User: The target is an archaeal DUF424 domain-containing protein: MITMKVTNINGEILLAAADSELVGREFRSGRLHINVKPEFYGEMKVSDETFLSTMNICTIANLVGRHVIDLAIKANFIDPENVINIGDVPHAQMARMPE

The starting antibody Fv, numbered sequentially along each chain: VH: EVQLQESGTELVKPGASVKISCKASGYNLNGYATHWVKQRPEQGLEWIGYIYPSVDLIKYNEKFKVKATLTADQSSSTAYMQLNSLTSEDSAVYFCKRPFDRRQSREYWGQGTTLTVSS VL: DIELTQSPSSLSASLGGKVTITCKASQDIGGFLGWYQHKPGKGPRLLIHYAENLVPGIPSRFRGSGSGRDYSFSISNLEGGDIATYYCLQDLEGETFGGGTKLEIK

Folding the sequences together gives this model.
């Protein structure tokens, strides 16, 4: 299950998406840290397809979790080399290239 | 250029099956969901389901789960919808579509396949 | 299942005028709503995605707004080319189309 929030600002679309079970939790590994805040990642649960469709339209995406990251890699939104692991929790960001 | 080309008009008998095609050109079929939509004058538009090959996803509207089977052939860049046990209620125009991508100016739809199930 | 109640089912308006169509969802859909234009003999055309975002190339006289369960779509400065049936669609969970609104211009 995916939890995500979409923020519209002046035509910019920011997507924050996380595996639902991670929302509200904090993860640390050495110097790396992430707090999966509900106010940033939202409360709306969506299907895998809805998440992927939103990845097609966003200008910036912030992604946390194995399920979300694996989908984004398979759909060619994220280069695996740009994934940061905080323990067992992968995190990545994507910025849309203008066309 | 992105283009979705569907099979042409189909006239079939009740009880038969039909396989409608949707050929994608100008993009990699595997990298997007292909959705199917049914159009009838009094029912408007109804979503049937999608297939998304690169992420191994197939989803059906429950109303169509027994009626429709979605497949894709990566080598021919073609998505298919098979409709089984046809009745007059299946007479409709059927569209395939690809989701909107910000890098492009629109959502792409096939031209529609008119299916007539003769009674 | 998420249902969409689209109103009205038909509209008649004058060239240069403005019309408004509403779409009410059976539950909060969080802005996951698009607006489509459908003309006979053509595939539907996406105008607005995620409640209020114009698809590139769509004129700004088309507008969408709303949140939660309640969404609106308007067309200003009506042109003859706007004669069509308009649909809302939710894509939060599967897809559901509204019942449609047939627009005529006199």
């Amino acid at each position: 299950m995916i939890t995500m929030k979409v923020t519209n600002i002046n035509g910019e679309i920011l997507l924050a998406a996380a595996d639902s079970e991670l929302v509200g939790r904090e993860f640390r590994s050495g110097r790396l840290h992430i707090n999966v805040k509900p106010e940033f990642y939202g409360e709306m649960k969506v299907s895998d397809e809805t998440f992927l469709s939103t990845m097609n339209i966003c200008t910036i995406a912030n992604l946390v979790g194995r399920h979300v990251i694996d989908l984004a890699i398979k759909a060619n939104f994220i280069d695996p080399e740009n994934v940061i692991n905080i323990g067992d929790v992968p995190h990545a960001q994507m910025a849309r290239m203008p066309e | 250029e992105v283009q979705l080309q569907e099979s042409g008009t189909e006239l079939v008998k009740p009880g038969a099956s039909v396989k409608i095609s949707c050929k994608a050109s100008g993009y990699n079929l595997n990298g997007y969901a292909t959705h199917w939509v049914k159009q009838r004058p009094e029912q408007g538009l109804e979503w049937i389901g999608y297939i998304y090959p690169s992420v191994d996803l197939i989803k059906y509207n429950e109303k169509f789960k027994v009626k429709a089977t979605l497949t894709a052939d990566q080598s021919s860049s073609t998505a298919y919808m098979q409709l089984n046990s046809l009745t007059s209620e299946d007479s409709a125009v059927y569209f395939c579509k690809r989701p909107f991508d910000r890098r492009q100016s629109r959502e792409y739809w096939g031209q529609g396949t008119t299916l007539t199930v003769s009674s | 299942d998420i249902e969409l109640t689209q109103s009205p089912s038909s509209l008649s308006a004058s060239l240069g005028g403005k019309v408004t169509i509403t779409c009410k969802a059976s539950q909060d859909i969080g802005g996951f709503l698009g607006w489509y234009q459908h003309k006979p003999g053509k595939g539907p055309r996406l105008l607005i995605h995620y409640a209020e975002n114009l698809v590139p190339g769509i004129p700004s006289r088309f507008r969408g707004s709303g949140s939660g369960r309640d969404y609106s779509f308007s067309i200003s400065n009506l042109e003859g080319g706007d004669i069509a049936t308009y649909y809302c669609l939710q894509d939060l969970e599967g897809e559901t189309f509204g019942g449609g609104t047939k627009l005529e211009i006199k």

Expert: All structures and effects here come from comparing computed predictions, not from measurements.

User: What happens on mutating heavy chain (HC) phenylalanine 100 to tyrosine?

Expert: This CDR-H3 phenylalanine rests on target Ile57. The mutation is favored by the calculation and becomes the reference, the design that later steps build on. Tyrosine keeps the same contact, leaving the gain unexplained.

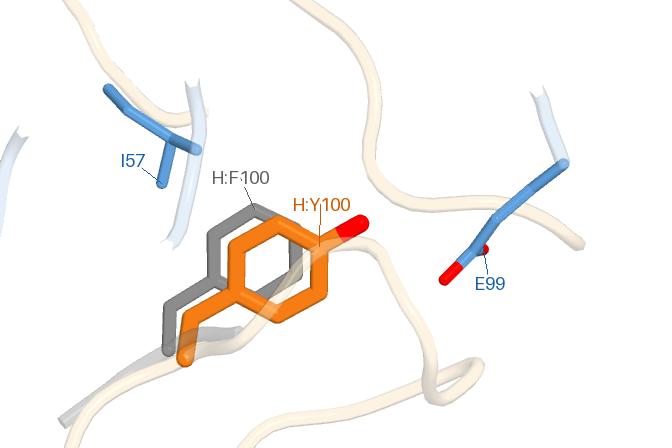
HC phenylalanine 100 (gray) to tyrosine (orange), with target Ile57 and Glu99 (blue). Dashes in these pictures mark polar contacts in a single prediction; the discussion ignores those that don't recur across predictions.

User: How about HC arginine 103 to alanine, with light chain (LC) asparagine 53 to serine and proline 56 to leucine?

Expert: The arginine lies against like-charged target Arg96, its backbone bonding to target Glu99, which the proline grazes. The asparagine hydrogen-bonds to target Asn8. This step underperforms in silico. Alanine and leucine find no steady partner, serine only brushes target Asn8 and Ile13, and HC His35 releases target Glu49. Lost hydrogen bonds may outweigh any relief from repulsion.

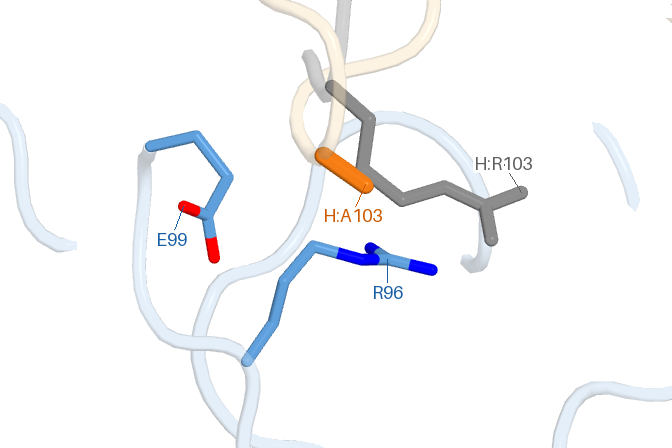
HC arginine 103 to alanine, with target Arg96 and Glu99.

User: And LC phenylalanine 32 to tyrosine, tyrosine 50 to aspartate and proline 56 to methionine?

Expert: On the target, the phenylalanine covers Met4, Met44 and Thr50, the tyrosine meets Val6, and the proline skims Glu99. The calculation strongly disfavors the combination. No reliable pose emerges, so contacts cannot explain it, though polar groups may suit this greasy patch poorly.

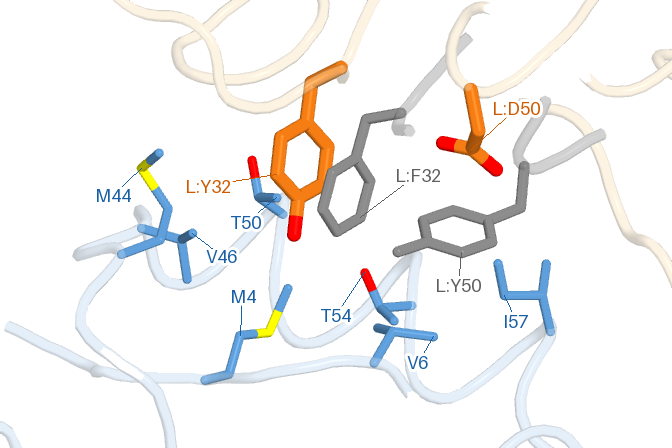
LC phenylalanine 32 to tyrosine and tyrosine 50 to aspartate, with target Met4, Val6, Met44 and Thr50.

User: What about LC phenylalanine 32 to arginine?

Expert: Replacing the ring over target Met4, Met44 and Thr50 is predicted to be harmful. Arginine retains target Thr50 and hydrogen-bonds to Ser53 and Thr54, but leaves both methionines, while LC Glu52 releases target Asn8. The new bonds apparently cannot replace nonpolar packing.

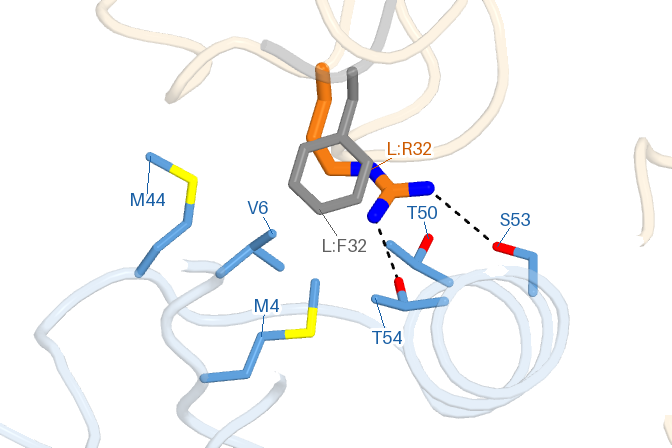
LC phenylalanine 32 to arginine, with target Met4, Met44, Thr50, Ser53 and Thr54.

User: Next, HC tyrosine 50 to arginine and tyrosine 100 to threonine, plus LC leucine 92 to isoleucine?

Expert: These touch target Glu49, Ile57 and Met44 respectively, and the leucine's backbone bonds to target Thr50. The step underperforms badly in silico. The complex is too uncertain to read, and no single mutation can be blamed.

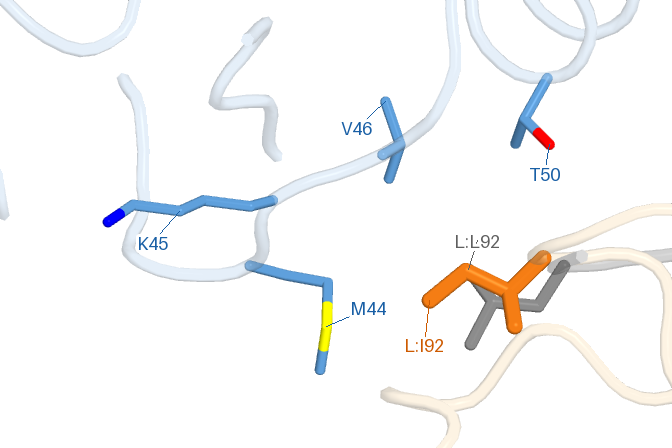
LC leucine 92 to isoleucine, with target Met44, Val46 and Thr50.

User: What does HC leucine 57 to lysine do?

Expert: The leucine, in CDR-H2, lies against target Asp48 and Glu49. Lysine is disfavored by the calculation. It forms a salt bridge with target Asp48 and other contacts appear, but LC Glu52 loses target Asn8. Perhaps the bridge does not repay the cost of stripping water from the charges.

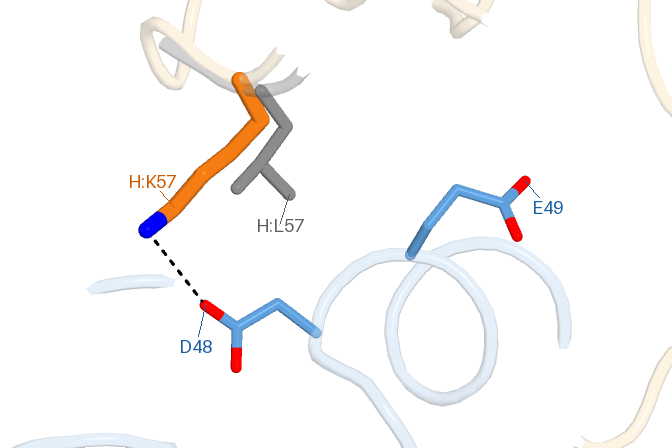
HC leucine 57 to lysine, with target Asp48 and Glu49.

User: And LC tyrosine 50 to threonine, glutamate 52 to serine and asparagine 53 to isoleucine?

Expert: In CDR-L2, the tyrosine contacts target Val6 and the other two hydrogen-bond to target Asn8. The trio outperforms in silico and becomes the reference. Threonine and serine make only faint contacts, while isoleucine settles against target Asn8 and Ile13. HC Asp56 gains a salt bridge to target Lys74, and HC Val55 leaves target Leu71. Nonpolar contact with the target's strands may help, but no mutation is isolated.

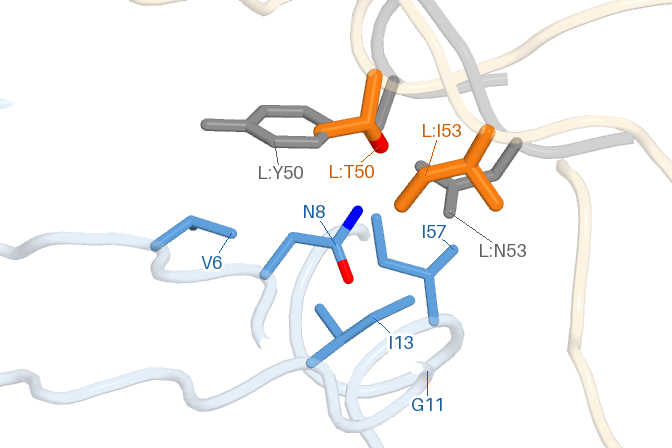
LC asparagine 53 to isoleucine and tyrosine 50 to threonine, with target Val6, Asn8 and Ile13.

User: How does HC tyrosine 32 to threonine fare?

Expert: This CDR-H1 ring only grazes target Asn56. The mutation is predicted to be harmful. Threonine grazes it too, so the contacts offer no reason.

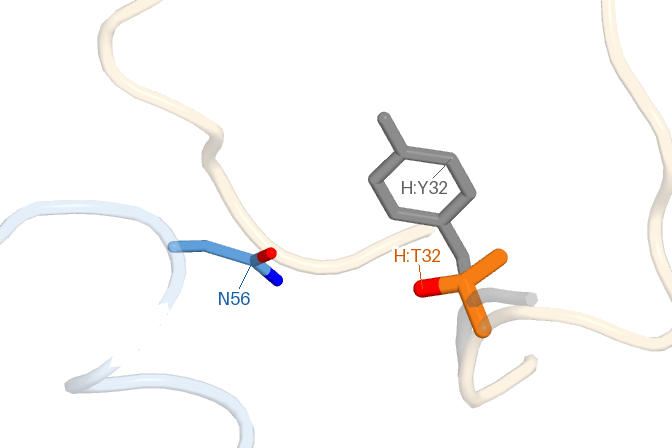
HC tyrosine 32 to threonine, with target Asn56.

User: What of HC leucine 57 to isoleucine and arginine 102 to lysine, with LC glycine 30 to isoleucine?

Expert: The leucine touches target Glu49, and the glycine skims target Met44. The arginine bonds to the target backbone at Asn56 and Ile57, lies along Ile57, Thr59 and Arg96, and pairs with Glu99. The calculation heavily disfavors this step. The isoleucines contact target Glu49 and Met44, but lysine keeps only target Asn56 and Ile57, and the bridge to target Lys74 disappears. Losing arginine's broad, bond-rich tip plausibly contributes.

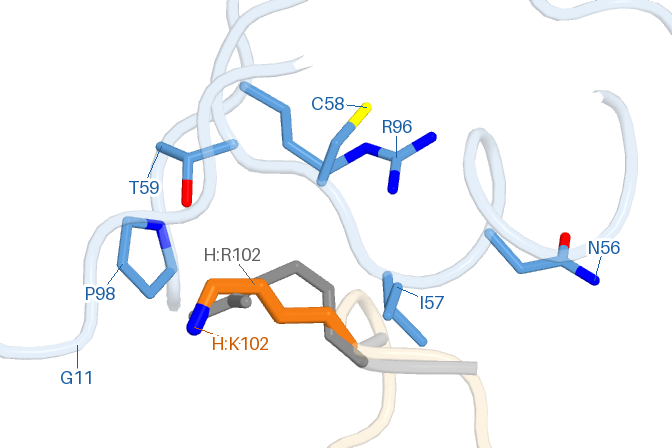
HC arginine 102 to lysine, with target Asn56, Ile57, Thr59 and Arg96.

User: And HC arginine 102 to glycine alone?

Expert: The arginine holds that same network around target Ile57. Glycine underperforms in silico. Only the backbone bond to target Asn56 survives, suggesting that the side chain itself matters.

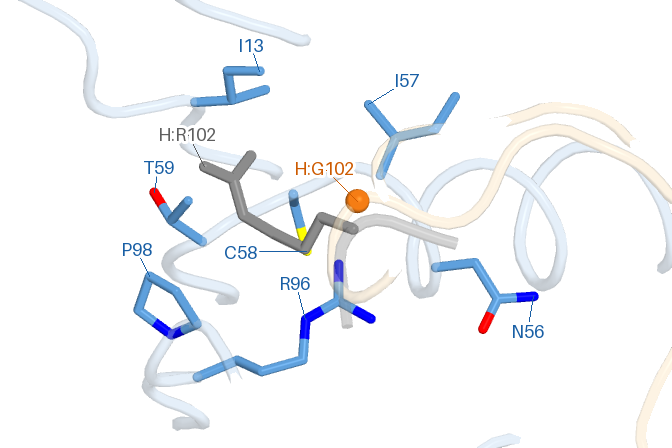
HC arginine 102 to glycine, with target Asn56, Ile57 and Thr59.

User: How about HC aspartate 56 to asparagine and tyrosine 100 to tryptophan, plus LC threonine 50 to valine?

Expert: The aspartate pairs with target Lys74. The tyrosine touches target Ile57 and, in this reference, bonds to target Glu99, while the threonine brushes target Val6 and Ile57. The set is predicted to be harmful. Tryptophan keeps target Ile57 and valine meets target Val6, but both polar links vanish, which may explain the decline.

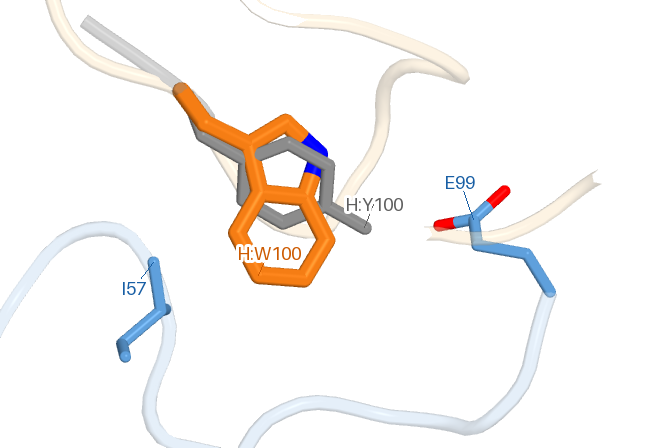
HC tyrosine 100 to tryptophan, with target Ile57 and Glu99.

User: Next, HC aspartate 101 to tyrosine, with LC threonine 50 to valine and isoleucine 53 to valine?

Expert: On the target, the aspartate touches Asn56 and pairs with Arg96, the threonine skims Val6 and Ile57, and the isoleucine covers Asn8 and Ile13. This step is strongly disfavored by the calculation. Tyrosine keeps target Asn56 without the salt bridge, LC Val50 only grazes target Ile57, and LC Val53 falls short of target Ile13. Lost charge and reach could both matter.

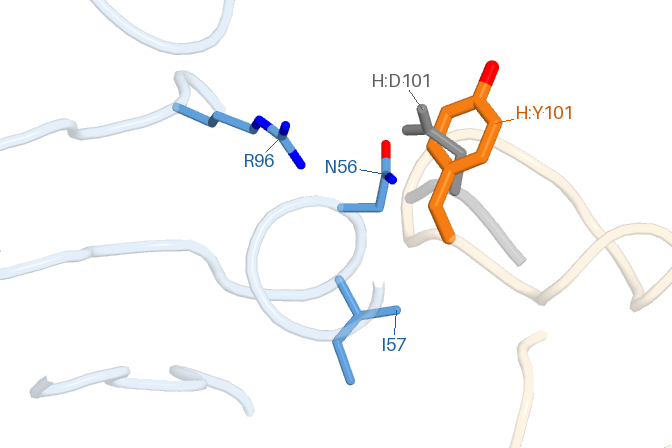
HC aspartate 101 to tyrosine, with target Asn56, Ile57 and Arg96.

User: And HC tyrosine 50 to lysine, tyrosine 100 to tryptophan and aspartate 101 to leucine?

Expert: The first meets target Glu49, the second target Ile57 and Glu99, the third target Asn56 and Arg96. In silico, the combination underperforms by a wide margin. No trustworthy pose emerges, so blaming the aspartate's lost charge is only a guess.

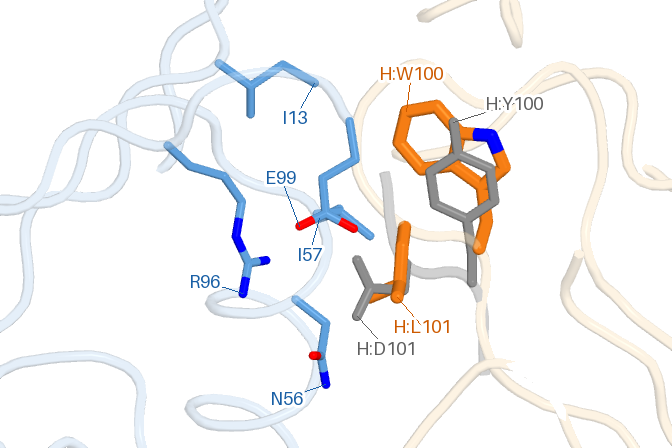
HC tyrosine 100 to tryptophan and aspartate 101 to leucine, with target Asn56, Ile57, Arg96 and Glu99.

User: What about HC tyrosine 50 to arginine by itself?

Expert: This CDR-H2 ring leans on target Glu49. The calculation disfavors the mutation. Arginine keeps that contact and adds a salt bridge, so contacts alone do not explain it. A rigid ring may fit better than a flexible, charged chain.

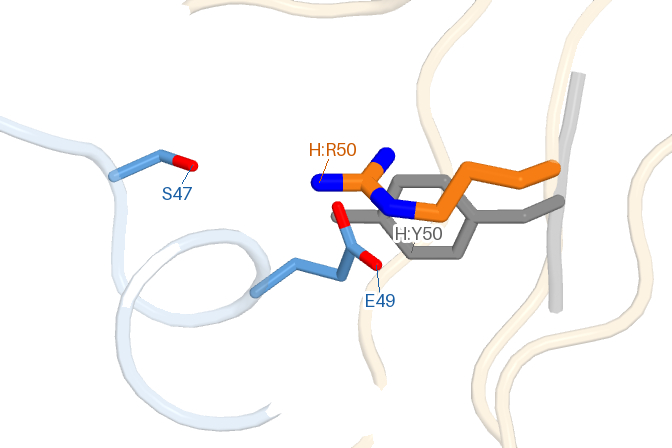
HC tyrosine 50 to arginine, with target Ser47 and Glu49.

User: What does HC glycine 31 to phenylalanine do?

Expert: This CDR-H1 glycine has no lasting target contact. The mutation is predicted to be helpful and joins the reference. The ring lies on target Ala75 and Asn76, HC Ser54 bonds to the backbone of target Lys74, and HC Val55 regains target Leu71. The added surface probably outweighs losing the salt bridge to target Lys74 and HC Leu57's contact with target Glu49.

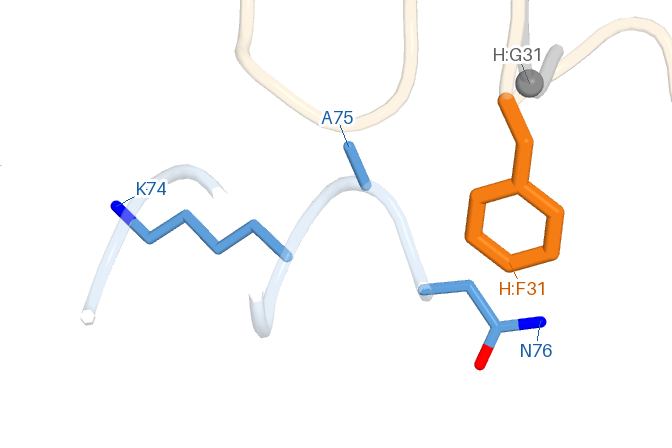
HC glycine 31 to phenylalanine, with target Lys74, Ala75 and Asn76.

User: And reverting HC tyrosine 100 to phenylalanine?

Expert: The tyrosine now contacts just target Ile57. The reversal is predicted to be harmless but no improvement, so tyrosine stays. Phenylalanine makes the same contact, suggesting that the hydroxyl matters little in this background, despite its earlier advantage.

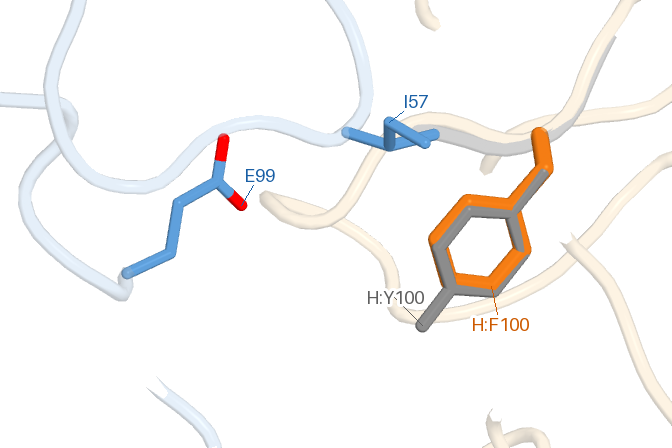
HC tyrosine 100 to phenylalanine, with target Ile57 and Glu99.

User: How does HC alanine 33 to glutamine fare?

Expert: The alanine, in CDR-H1, lightly touches target Glu49. Glutamine is predicted to be very harmful. It hydrogen-bonds to target Ser53, and HC Lys59 pairs with target Glu49, but HC Asp101 loses target Arg96 and LC Phe32 loses target Met44. The extra bulk may shift the whole interface.

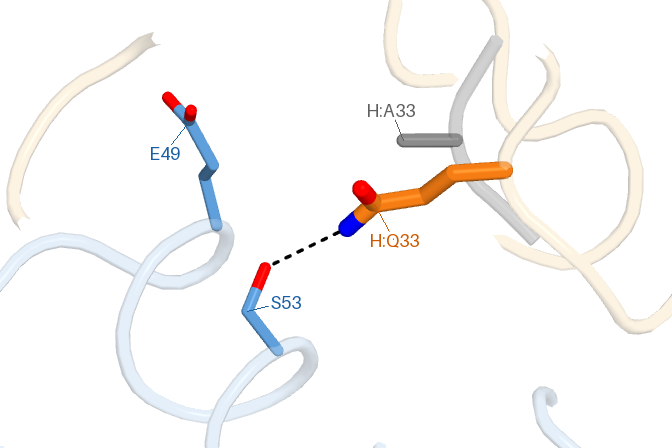
HC alanine 33 to glutamine, with target Glu49 and Ser53.

User: And LC phenylalanine 32 to leucine?

Expert: This CDR-L1 ring spans target Met4, Met44 and Thr50. Leucine underperforms in silico. It keeps both methionines but loses target Thr50, although the LC Asp91 backbone gains a bond there. Like arginine, it seems to do only part of the ring's job.

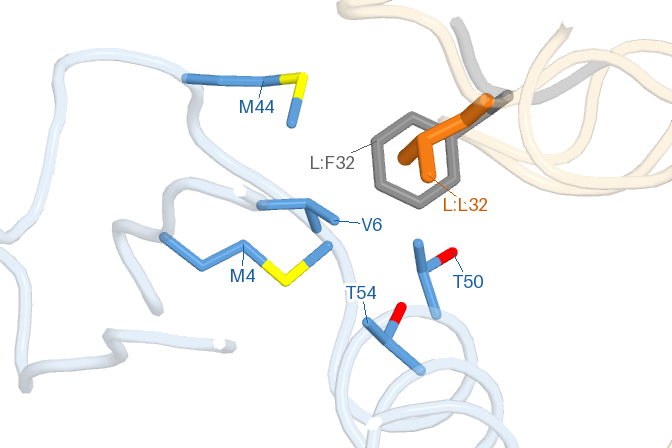
LC phenylalanine 32 to leucine, with target Met4, Met44 and Thr50.

User: Which design comes out best?

Expert: The one carrying HC Phe31 and Tyr100 with LC Thr50, Ser52 and Ile53, which far outperforms the start in silico and has a confidently predicted interface: VH: EVQLQESGTELVKPGASVKISCKASGYNLNFYATHWVKQRPEQGLEWIGYIYPSVDLIKYNEKFKVKATLTADQSSSTAYMQLNSLTSEDSAVYFCKRPYDRRQSREYWGQGTTLTVSS VL: DIELTQSPSSLSASLGGKVTITCKASQDIGGFLGWYQHKPGKGPRLLIHTASILVPGIPSRFRGSGSGRDYSFSISNLEGGDIATYYCLQDLEGETFGGGTKLEIK

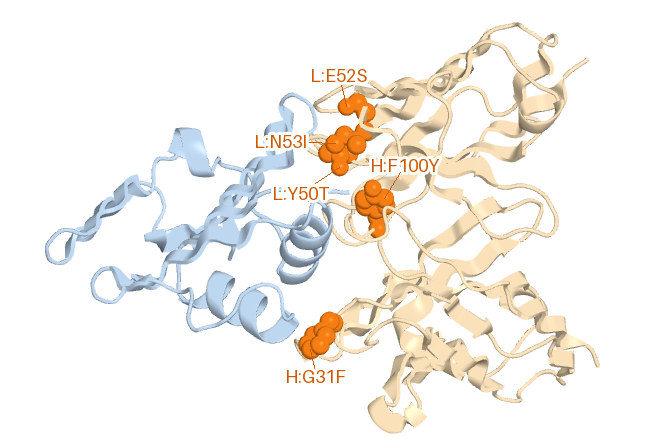
The final complex, with the target pale blue, the binder pale orange and mutated side chains as orange spheres.

User: What does this target want from a binder?

Expert: The predictions favor a CDR-H3 wrapped around target Asn56 and Ile57, with tyrosine or phenylalanine at HC 100, arginine at HC 102 and, on evidence from combined mutations only, HC Asp101 facing target Arg96.

Around that core, they favor aromatic and nonpolar contacts: HC Phe31 on target Ala75 and Asn76, HC Tyr32 on target Asn56, HC Tyr50 on target Glu49, and LC Phe32 across target Met4, Met44 and Thr50. LC Ile53 on target Ile13 is favored as part of its trio.

They disfavor enlarging HC Ala33 to glutamine, trimming HC Arg102, removing the ring at position 32 of either chain, and placing positive charges at HC 50 or 57, even when these form salt bridges with the target.